Fitting a minibinder to a strand and helix of TsaE

An exposed β-strand edge offers backbone groups that trade water for a protein partner only when the geometry is right. When a helix runs alongside, a binder must also fit its side chains against that neighbour without disturbing the strand pairing. Such a site is found on the bacterial tRNA threonylcarbamoyladenosine biosynthesis protein TsaE. All structures and binding outcomes here are computed, not measured.

Target sequence: MQPDGVTPDLVFDRVSTAALEGVTKTMLNQIGAYRVCVLQGEMGSGKTTLVKAFGKALGVVDTMASPTFSLVNEYATKSGDRIYHFDLYRLKSANEVFDIGAEEYLYSGKYCFVEWPEKILTLLPEEYAEIRITVEDEHHRTIEFLLHGRKEEKRV

Starting binder, 65 residues: SDDDPQVRALRAIVRPFLEAGFKLTPLIIEPVEDGDTEYTIALLEATDADGRVVVRIRMTARKRR

The two are predicted to dock like this:
Amino acid sequence: MQPDGVTPDLVFDRVSTAALEGVTKTMLNQIGAYRVCVLQGEMGSGKTTLVKAFGKALGVVDTMASPTFSLVNEYATKSGDRIYHFDLYRLKSANEVFDIGAEEYLYSGKYCFVEWPEKILTLLPEEYAEIRITVEDEHHRTIEFLLHGRKEEKRV
Amino acid sequence: SDDDPQVRALRAIVRPFLEAGFKLTPLIIEPVEDGDTEYTIALLEATDADGRVVVRIRMTARKRR
């Protein structure tokens, strides 16, 4: 279902674990200059697994894990760059968003992967990527990829 | 031709799977009309050495109305 009526740019069906490297690299090839990527999906759908696959594709050198009590983790890449991983499942109030300086990360020009983005939608830049993960069965997922705010959406 | 933007887009989609050692098979590449909507569908399938499907990839582009 397309809750906002927008068709995804790419759909990956029957995604197995073996395909994750290819899936993430393809999405990174299509993401262009976009850096903020929100992940939508039910608990246990594989959002954190997918963020780890993005980290691997981007050359993250450290072990990645979902933030536990912090809302954001920062990781170094082999090239000396940074990426940020938000997990906002436990976000309690807007004050926590201000306390961590979320806008500084989201507007940094660095990759930001955001799990459970619903409470910060108004803080997102106009141009961001959306990934939706749906469980097909025990071993397979559907992954939908959509770029928001593209100027070509305004072409005739 | 090799300069076709559609061909270049398909290569960018498939290259990571080829580099991972999968075989890519294009199943459908065609324009589709659904009511008043026009779009292009490309459907590809990646398989491992045992012939198992590891992913199907669908590109869809829709003309806005």

The binder's third strand pairs with target Val11, Asp13 and Ser16, while its first helix lies against the target helix around Gly22 and Thr26. Substitutions always refer to the binder. Each variant is built on and compared with the reference, the best design so far.

Variant 1 is p.Ala12Gln + p.Phe17Trp + p.Val55Trp. Ala12 has a backbone hydrogen bond to target Asn29, Phe17 touches target Gly22 and Val23, and Val55 meets target Phe12, Val15 and Ala19. The changes may render the binder far less potent at binding, the prediction indicates. Trp17 adds target Phe12 and a hydrogen bond to Thr26, but the binder shifts, Gln12 loses its contact, and Trp55 reaches only target Ala18 and Ala19. Two indoles probably overfill this region.

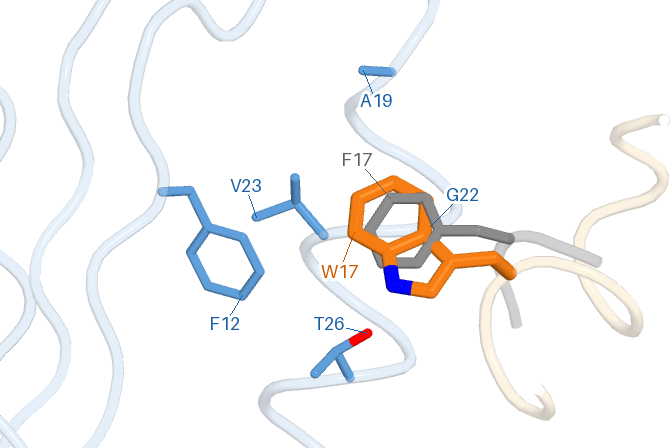
Position 17 with p.Phe17Trp near target Phe12, Gly22, Val23 and Thr26, with the old side chain gray, the new one orange and target residues blue. The close-ups each come from a single predicted structure, whose polar contacts are dashed; the text goes by what most predictions agree on, which may be fewer bonds.

Variant 2 is p.Ala20Leu + p.Pro31Lys + p.Thr60Ile. Only Thr60, in the pairing strand, has a steady partner, target Thr7. What the set does in the model is boost binding, and it becomes the reference. Leu20 reaches target Glu21 from the helix, while Ile60 rests against target Pro8 and pairs backbones with Asp9. Lys31 makes no contact. Longer strand pairing and added nonpolar surface plausibly outweigh a few contacts lost elsewhere.

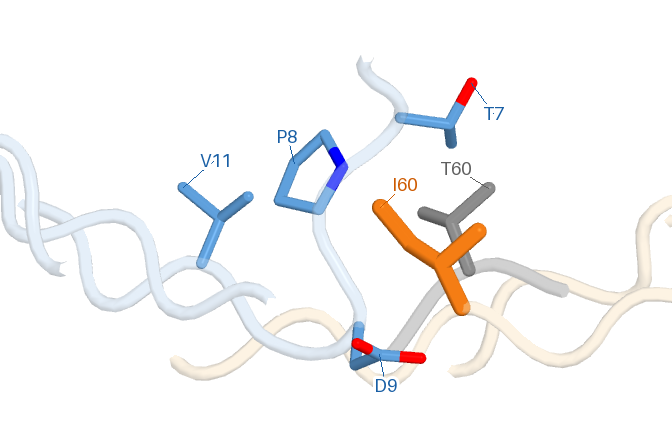
The p.Thr60Ile substitution beside target Thr7, Pro8 and Asp9.

Variant 3 is p.Phe17Tyr + p.Ile60Phe + p.Arg64Asn. Phe17 now touches target Phe12, Gly22 and Val23, Ile60 meets target Pro8 and Asp9, and Arg64 is free. Bearing these substitutions, the binder is predicted to bind far less strongly. Tyr17 hydrogen-bonds to the target backbone at Gly22 and Val23 but loses Phe12, while Phe60 keeps the pairing and exchanges Pro8 for Thr7. A hydroxyl may be unwelcome in the largely nonpolar space around position 17.

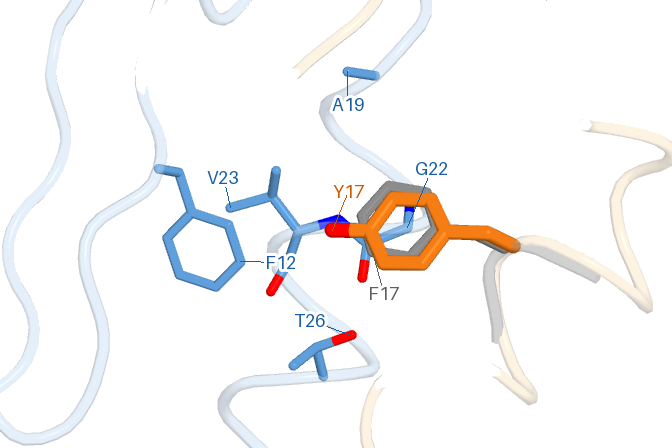
The p.Phe17Tyr substitution among target Phe12, Gly22 and Val23.

Variant 4 is p.Pro16Gln + p.Val55Leu + p.Arg64Asn. Pro16 lies against target Lys25 and Thr26, Val55 against target Phe12, Val15 and Ala19, and Arg64 against nothing. Introduced together, these give a predicted affinity that is severely compromised. Gln16 keeps only Lys25, Leu55 trades Val15 and Ala19 for target Val23, and binder Ile13 loses its contacts. Leucine is longer than valine and branches farther out, so its shape may suit this spot poorly.

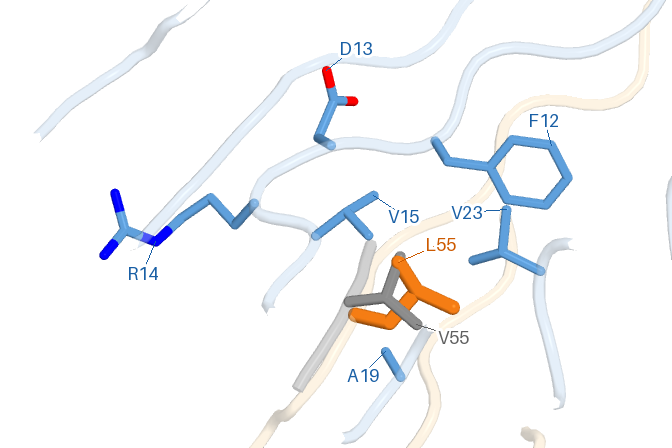
The p.Val55Leu substitution near target Phe12, Val15, Ala19 and Val23.

Variant 5 is p.Phe17Met + p.Phe22Leu + p.Arg58Lys. Phe17 meets target Phe12, Gly22 and Val23, and binder loop residue Phe22 grazes target Ala18. Arg58 pairs with and leans on target Val11 while forming a salt bridge with Asp13. The set may render the binder less potent, as modelled. Met17 keeps the same partners, Leu22 has none, and Lys58 retains only the backbone pairing. Lysine preserves the charge but may lack the reach and broad guanidinium group needed here.

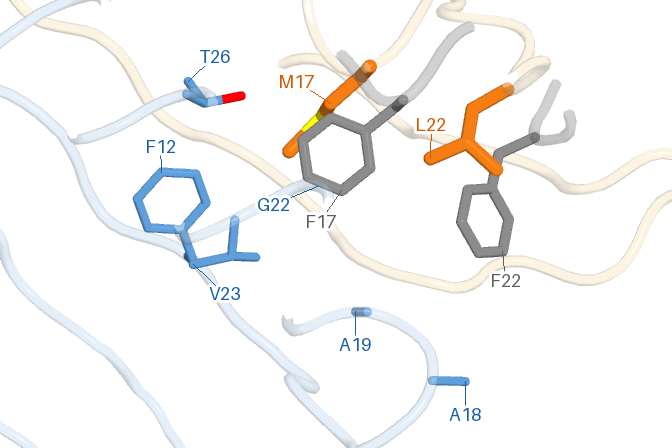
The p.Phe17Met and p.Phe22Leu substitutions facing target Phe12, Ala18, Gly22 and Val23.

Variant 6 is p.Leu24Val + p.Thr37Ile + p.Met59Arg. Binder positions 24 and 37, in the first two strands, make no steady contact, and Met59 touches target Leu10. What these do, by prediction, is improve binding, and all are carried forward. Arg59 still meets Leu10, presumably through its aliphatic stem, while Val24 and Ile37 stay off the target. The contacts do not explain the gain, though β-branched residues generally favor a sheet.

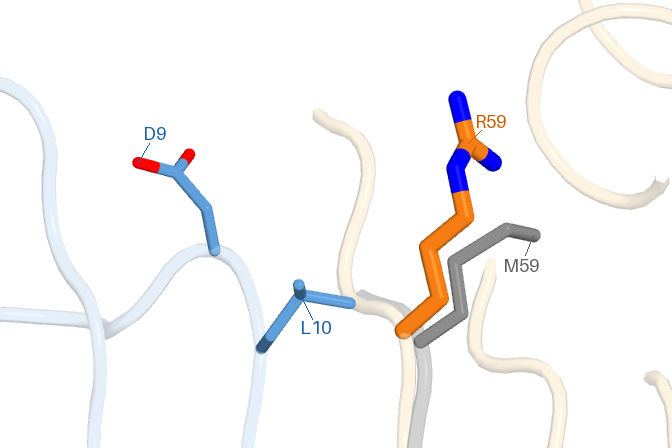
The p.Met59Arg substitution beside target Asp9 and Leu10.

Variant 7 is p.Leu20His + p.Tyr39His + p.Lys63Glu. The old residues touch target Glu21, Thr7 and Arg155, respectively. With these substitutions, the binder is expected to bind less strongly. His20 keeps Glu21 and adds a hydrogen bond to it, but His39 and Glu63 lose their partners, and binder Ile60 leaves target Pro8. An exposed hydrogen bond competes with water and may not repay those losses.

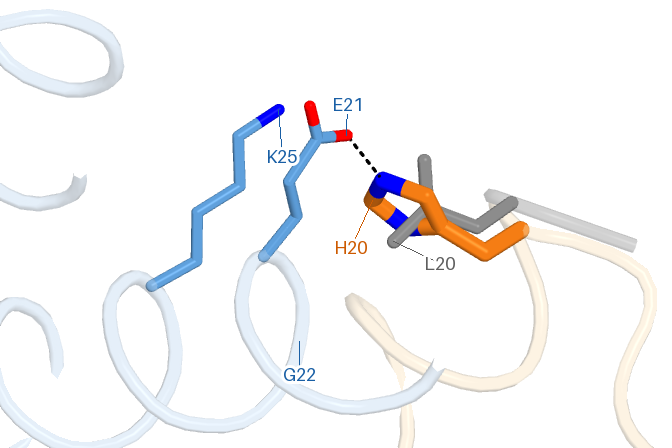
The p.Leu20His substitution near target Glu21 and Lys25.

Variant 8 is p.Ile13Lys + p.Phe17Tyr + p.Arg56Leu. Ile13 meets target Leu10 and Thr26, Phe17 meets target Gly22 and Val23, and Arg56 pairs with target Asp13, close to the like charge of Arg14. Together they give a predicted affinity that is greatly reduced. No reliable binding arrangement emerges, so new contacts cannot be assigned. A charge and a hydroxyl on the helix's nonpolar face could be costly, but Leu56 may contribute too.

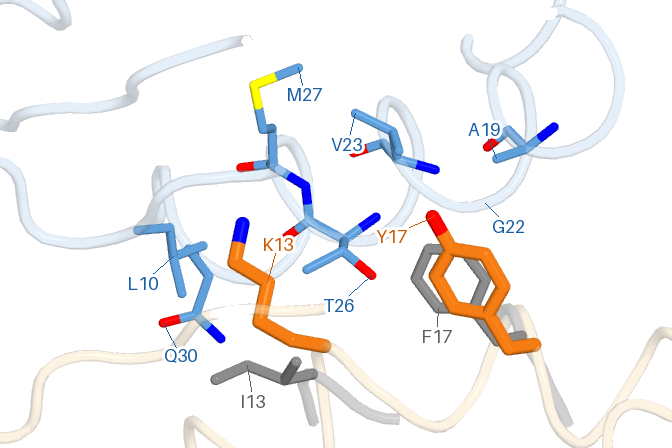
The p.Phe17Tyr and p.Ile13Lys substitutions, overlaid on the reference pose, near target Leu10, Gly22, Val23 and Thr26.

Variant 9 is p.Ala9Glu + p.Val55Arg + p.Arg62Gln. Ala9 is free, Val55 sits among target Phe12, Val15 and Ala19, and Arg62 forms a salt bridge with target Asp9, though near target Arg150. The computation suggests these may render the binder far less potent. It finds no trustworthy placement. A long, charged residue in valine's nonpolar niche is a likely problem, compounded by removing the salt bridge's positive partner.

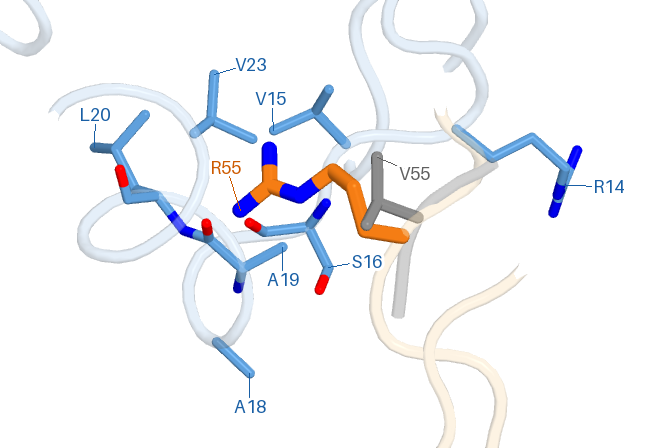
The p.Val55Arg substitution, overlaid on the reference pose, near target Val15, Ala19 and Val23.

Variant 10 is p.Pro16Ile + p.Pro26Leu + p.Val54Ile. Pro16 touches target Lys25 and Thr26, binder Pro26 is free, and Val54 touches target Ala19 while hydrogen-bonding through its backbone to Ser16. What the set does is raise predicted affinity, making it the reference. Ile16 spans target Gly22, Lys25 and Asn29, Ile54 adds target Ala18, and binder Arg59 gains a hydrogen bond to target Gln30, although binder Ile13 and Ile60 shed some contacts. Leu26 stays off the target. Broader helix coverage may help, as may replacing prolines in a helix and a strand.

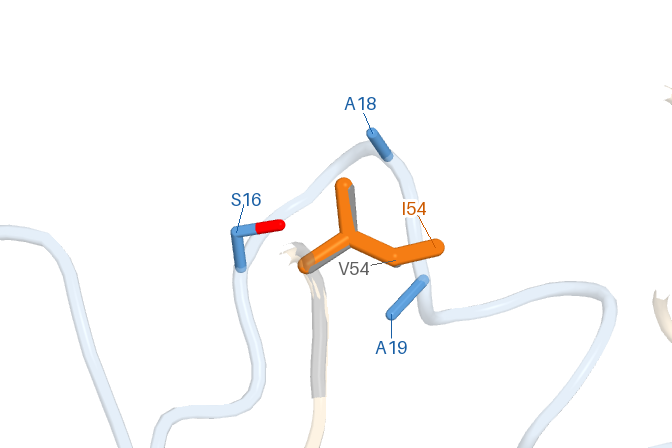
The p.Val54Ile substitution beside target Ser16, Ala18 and Ala19.

Variant 11 is p.Ile13Leu + p.Ile57Leu + p.Arg58Gln. Ile13 touches target Thr26, Ile57 touches target Phe12, and Arg58 engages target Val11 and Asp13. So substituted, the binder is modelled as binding less strongly. Leu13 adds target Asn29 and Leu57 adds target Leu10, but Gln58 keeps only the backbone pairing. As with lysine, losing the salt bridge and the side-chain contact with Val11 is a plausible cause.

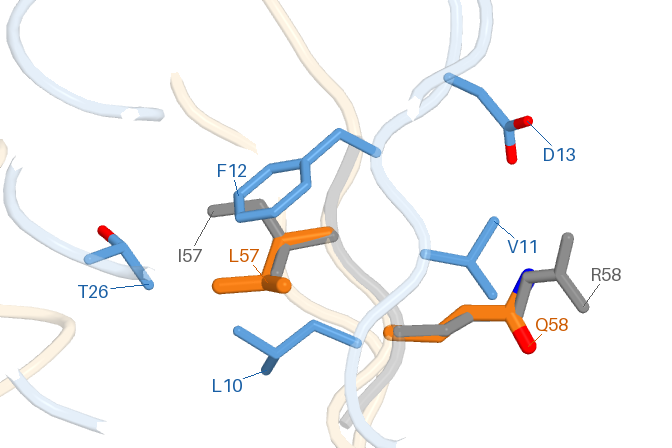
The p.Arg58Gln and p.Ile57Leu substitutions along target Leu10, Val11, Phe12 and Asp13.

Variant 12 is p.Ala9Ser + p.Arg56Trp + p.Ile57Thr. Ala9 brushes target Gln30, Arg56 pairs with target Asp13 near Arg14, and Ile57 meets target Phe12. Introduced into the binder, they give a computed affinity that is badly compromised. The model cannot place the binder with confidence. Threonine offers Phe12 less nonpolar surface, and removing the like charge at position 56 appears to bring no rescue.

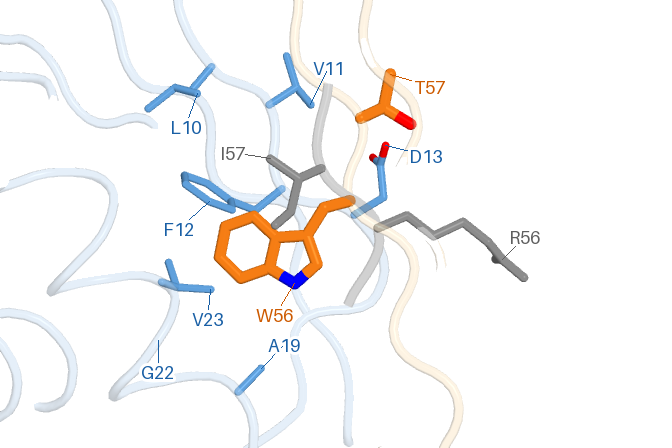
The p.Arg56Trp and p.Ile57Thr substitutions, overlaid on the reference pose, beside target Val11, Phe12 and Asp13.

Variant 13 is p.Val7Thr + p.Ile54Val + p.Arg59Tyr. Val7 is free, Ile54 engages target Ser16, Ala18 and Ala19, and Arg59 meets target Leu10 and Gln30. The set may leave the binder about equally potent, by prediction, and the reference stands. Thr7 stays free, Val54 gives up Ala18, Tyr59 gives up Gln30, and binder Ile16 loses target Asn29. Those contacts seem dispensable while the Ser16 bonds and Leu10 contact persist.

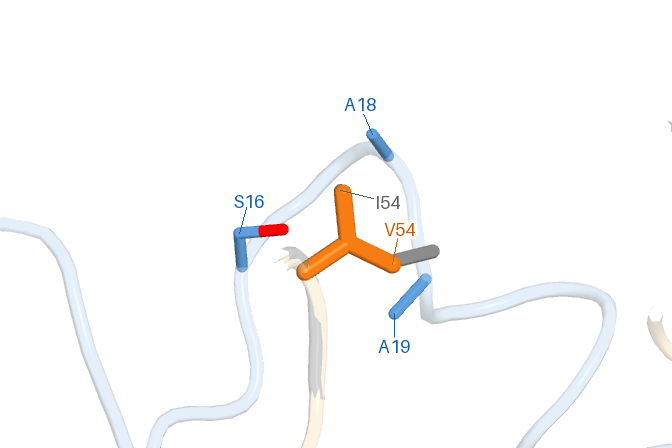
The p.Ile54Val substitution near target Ser16, Ala18 and Ala19.

Variant 14 is p.Asp4Ser + p.Arg59Trp + p.Arg62Pro. Asp4 is free and Arg59 meets target Leu10 and Gln30. Arg62 touches target Thr7, hydrogen-bonds to its backbone and forms a salt bridge with Asp9. What these do in the model is reduce binding. Ser4 stays free and Trp59 keeps Leu10, but Pro62 has no steady partner. Since an aromatic residue at 59 was just tolerated, the lost Arg62 contacts are the likelier cause.

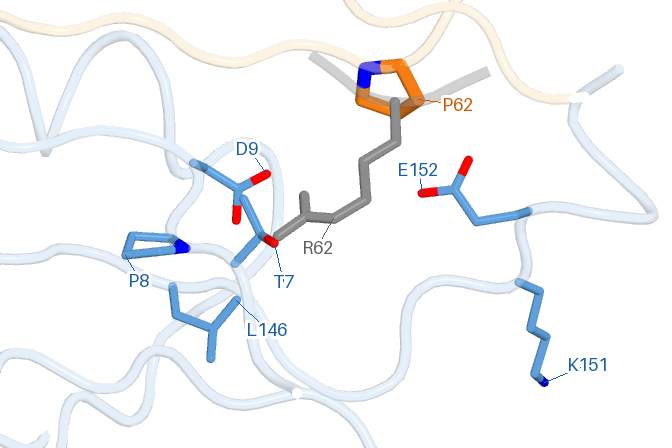
The p.Arg62Pro substitution near target Thr7, Pro8 and Asp9.

Variant 15 is p.Arg8Tyr + p.Arg56Ala + p.Arg58Lys. Arg8 is free, while Arg56 and Arg58 pair with target Asp13 and Val11, the salt bridge from Arg58 reinforcing them. Bearing these substitutions, the binder is predicted to bind much less strongly. It shifts, leaving Ala56 grazing target Val11, Lys58 grazing target Asp9, and Tyr8 without a partner. Binder Ile54 also loses its bonds to target Ser16. The strand seems to slip out of register, suggesting that side chains help position the backbone.

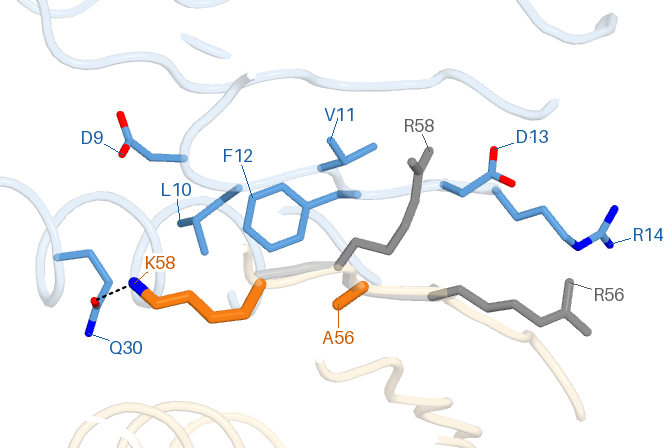
The p.Arg58Lys and p.Arg56Ala substitutions along target Asp9, Val11 and Asp13.

Variant 16 is p.Gln6Asp + p.Ile54Val + p.Arg59Tyr. Gln6 is free, Ile54 engages target Ser16, Ala18 and Ala19, and Arg59 meets target Leu10 and Gln30. Together they give a predicted affinity that is roughly conserved, and they are not retained. Asp6 only skims target Arg155, and the Ala18, Gln30 and Asn29 contacts drop away as in variant 13. The repeat supports some latitude at binder positions 54 and 59.

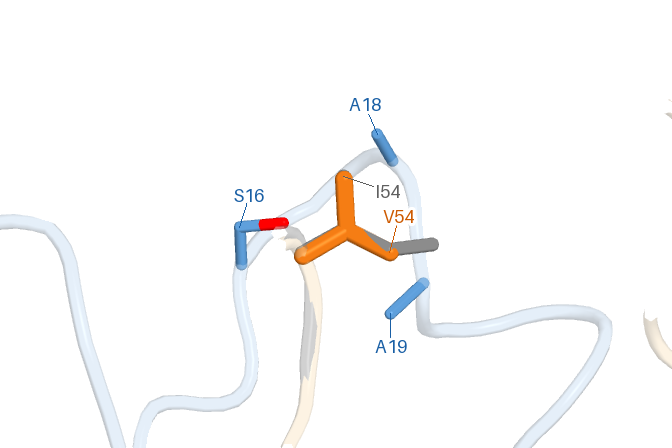
The p.Ile54Val substitution facing target Ser16, Ala18 and Ala19.

Variant 17 is p.Ala12His + p.Arg58Glu + p.Arg62Phe. Ala12 brushes target Asn29, Arg58 engages target Val11 and Asp13, and Arg62 engages target Thr7 and Asp9. These may render the binder far less potent, according to the model. His12 gains a hydrogen bond and closer contact with Asn29, but Glu58 loses the pairing and sits near negative Asp13, while Phe62 merely grazes target Gln30. Repulsion and the loss of both salt bridges probably dominate.

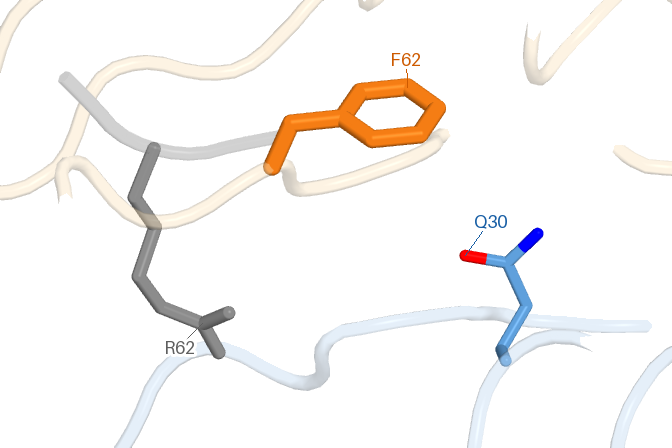
The p.Arg62Phe substitution near target Gln30, with the reference binder overlaid on the variant's pose.

Variant 18 is p.Ile16Ser + p.Ile54Ser + p.Ile57Leu. Ile16 spans target Gly22, Lys25 and Asn29, Ile54 engages target Ser16, Ala18 and Ala19, and Ile57 meets target Phe12. What the set does is sharply reduce predicted binding. Leu57 again adds target Leu10, but both serines make only glancing contact, the Ser16 bonds vanish, and binder Val55 leaves target Val15. Serine is probably too small and polar to hold these positions.

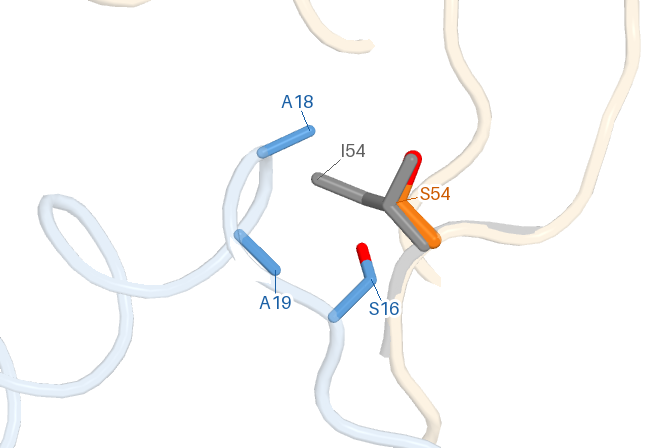
The p.Ile54Ser substitution beside target Ser16, Ala18 and Ala19.

Variant 19 is p.Ile54Phe + p.Arg58Val + p.Arg62Thr. Ile54 engages target Ser16, Ala18 and Ala19, while the arginines form salt bridges with target Asp13 and Asp9. Bearing these changes, the binder is expected to bind far less strongly. No dependable complex is obtained. Neither valine nor threonine can replace a salt bridge, and phenylalanine may crowd the start of the target helix.

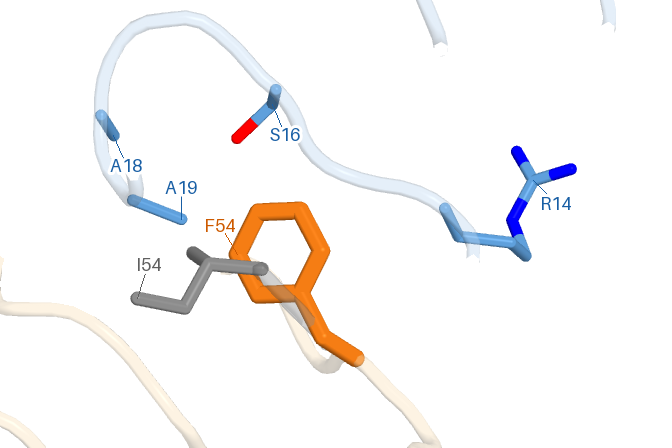
The p.Ile54Phe substitution, overlaid on the reference pose, near target Ser16, Ala18 and Ala19.

The best design is variant 10, which also carries the substitutions of variants 2 and 6. It is predicted to bind far better than the starting binder, with a confidently modelled interface.

Final binder: SDDDPQVRALRAIVRIFLELGFKVTLLIIEKVEDGDIEYTIALLEATDADGRVIVRIRRIARKRR

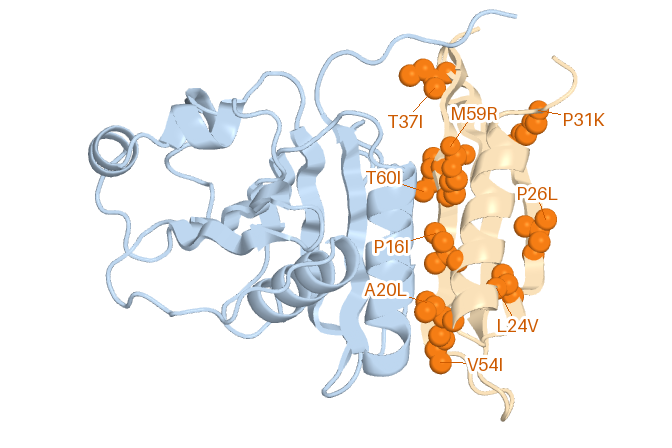
The whole final complex, with the target pale blue, the binder pale orange and side chains that differ from the start as orange spheres.

Because substitutions come in groups, preferences at single positions remain inferences. The predictions favor a binder strand whose positions 54, 56, 58 and 60 pair with target Ser16, Asp13, Val11 and Asp9. They favor arginine at 58 and 62, opposite target Asp13 and Asp9, and keeping Arg56 despite nearby target Arg14. Compact, β-branched nonpolar residues suit the rest: valine or isoleucine at 54, valine at 55, and isoleucine at 57 and 60. Position 59 accepts arginine or tyrosine against target Leu10.

On the binder helix, the predictions favor nonpolar Ile13, Ile16, Phe17 and Leu20, covering the target helix from Glu21 to Asn29. They disfavor large or charged residues at 55, polar groups at 13, 16 and 17, serine or phenylalanine at 54, negative charge at 58, and new side-chain hydrogen bonds gained at the expense of strand pairing or nonpolar fit.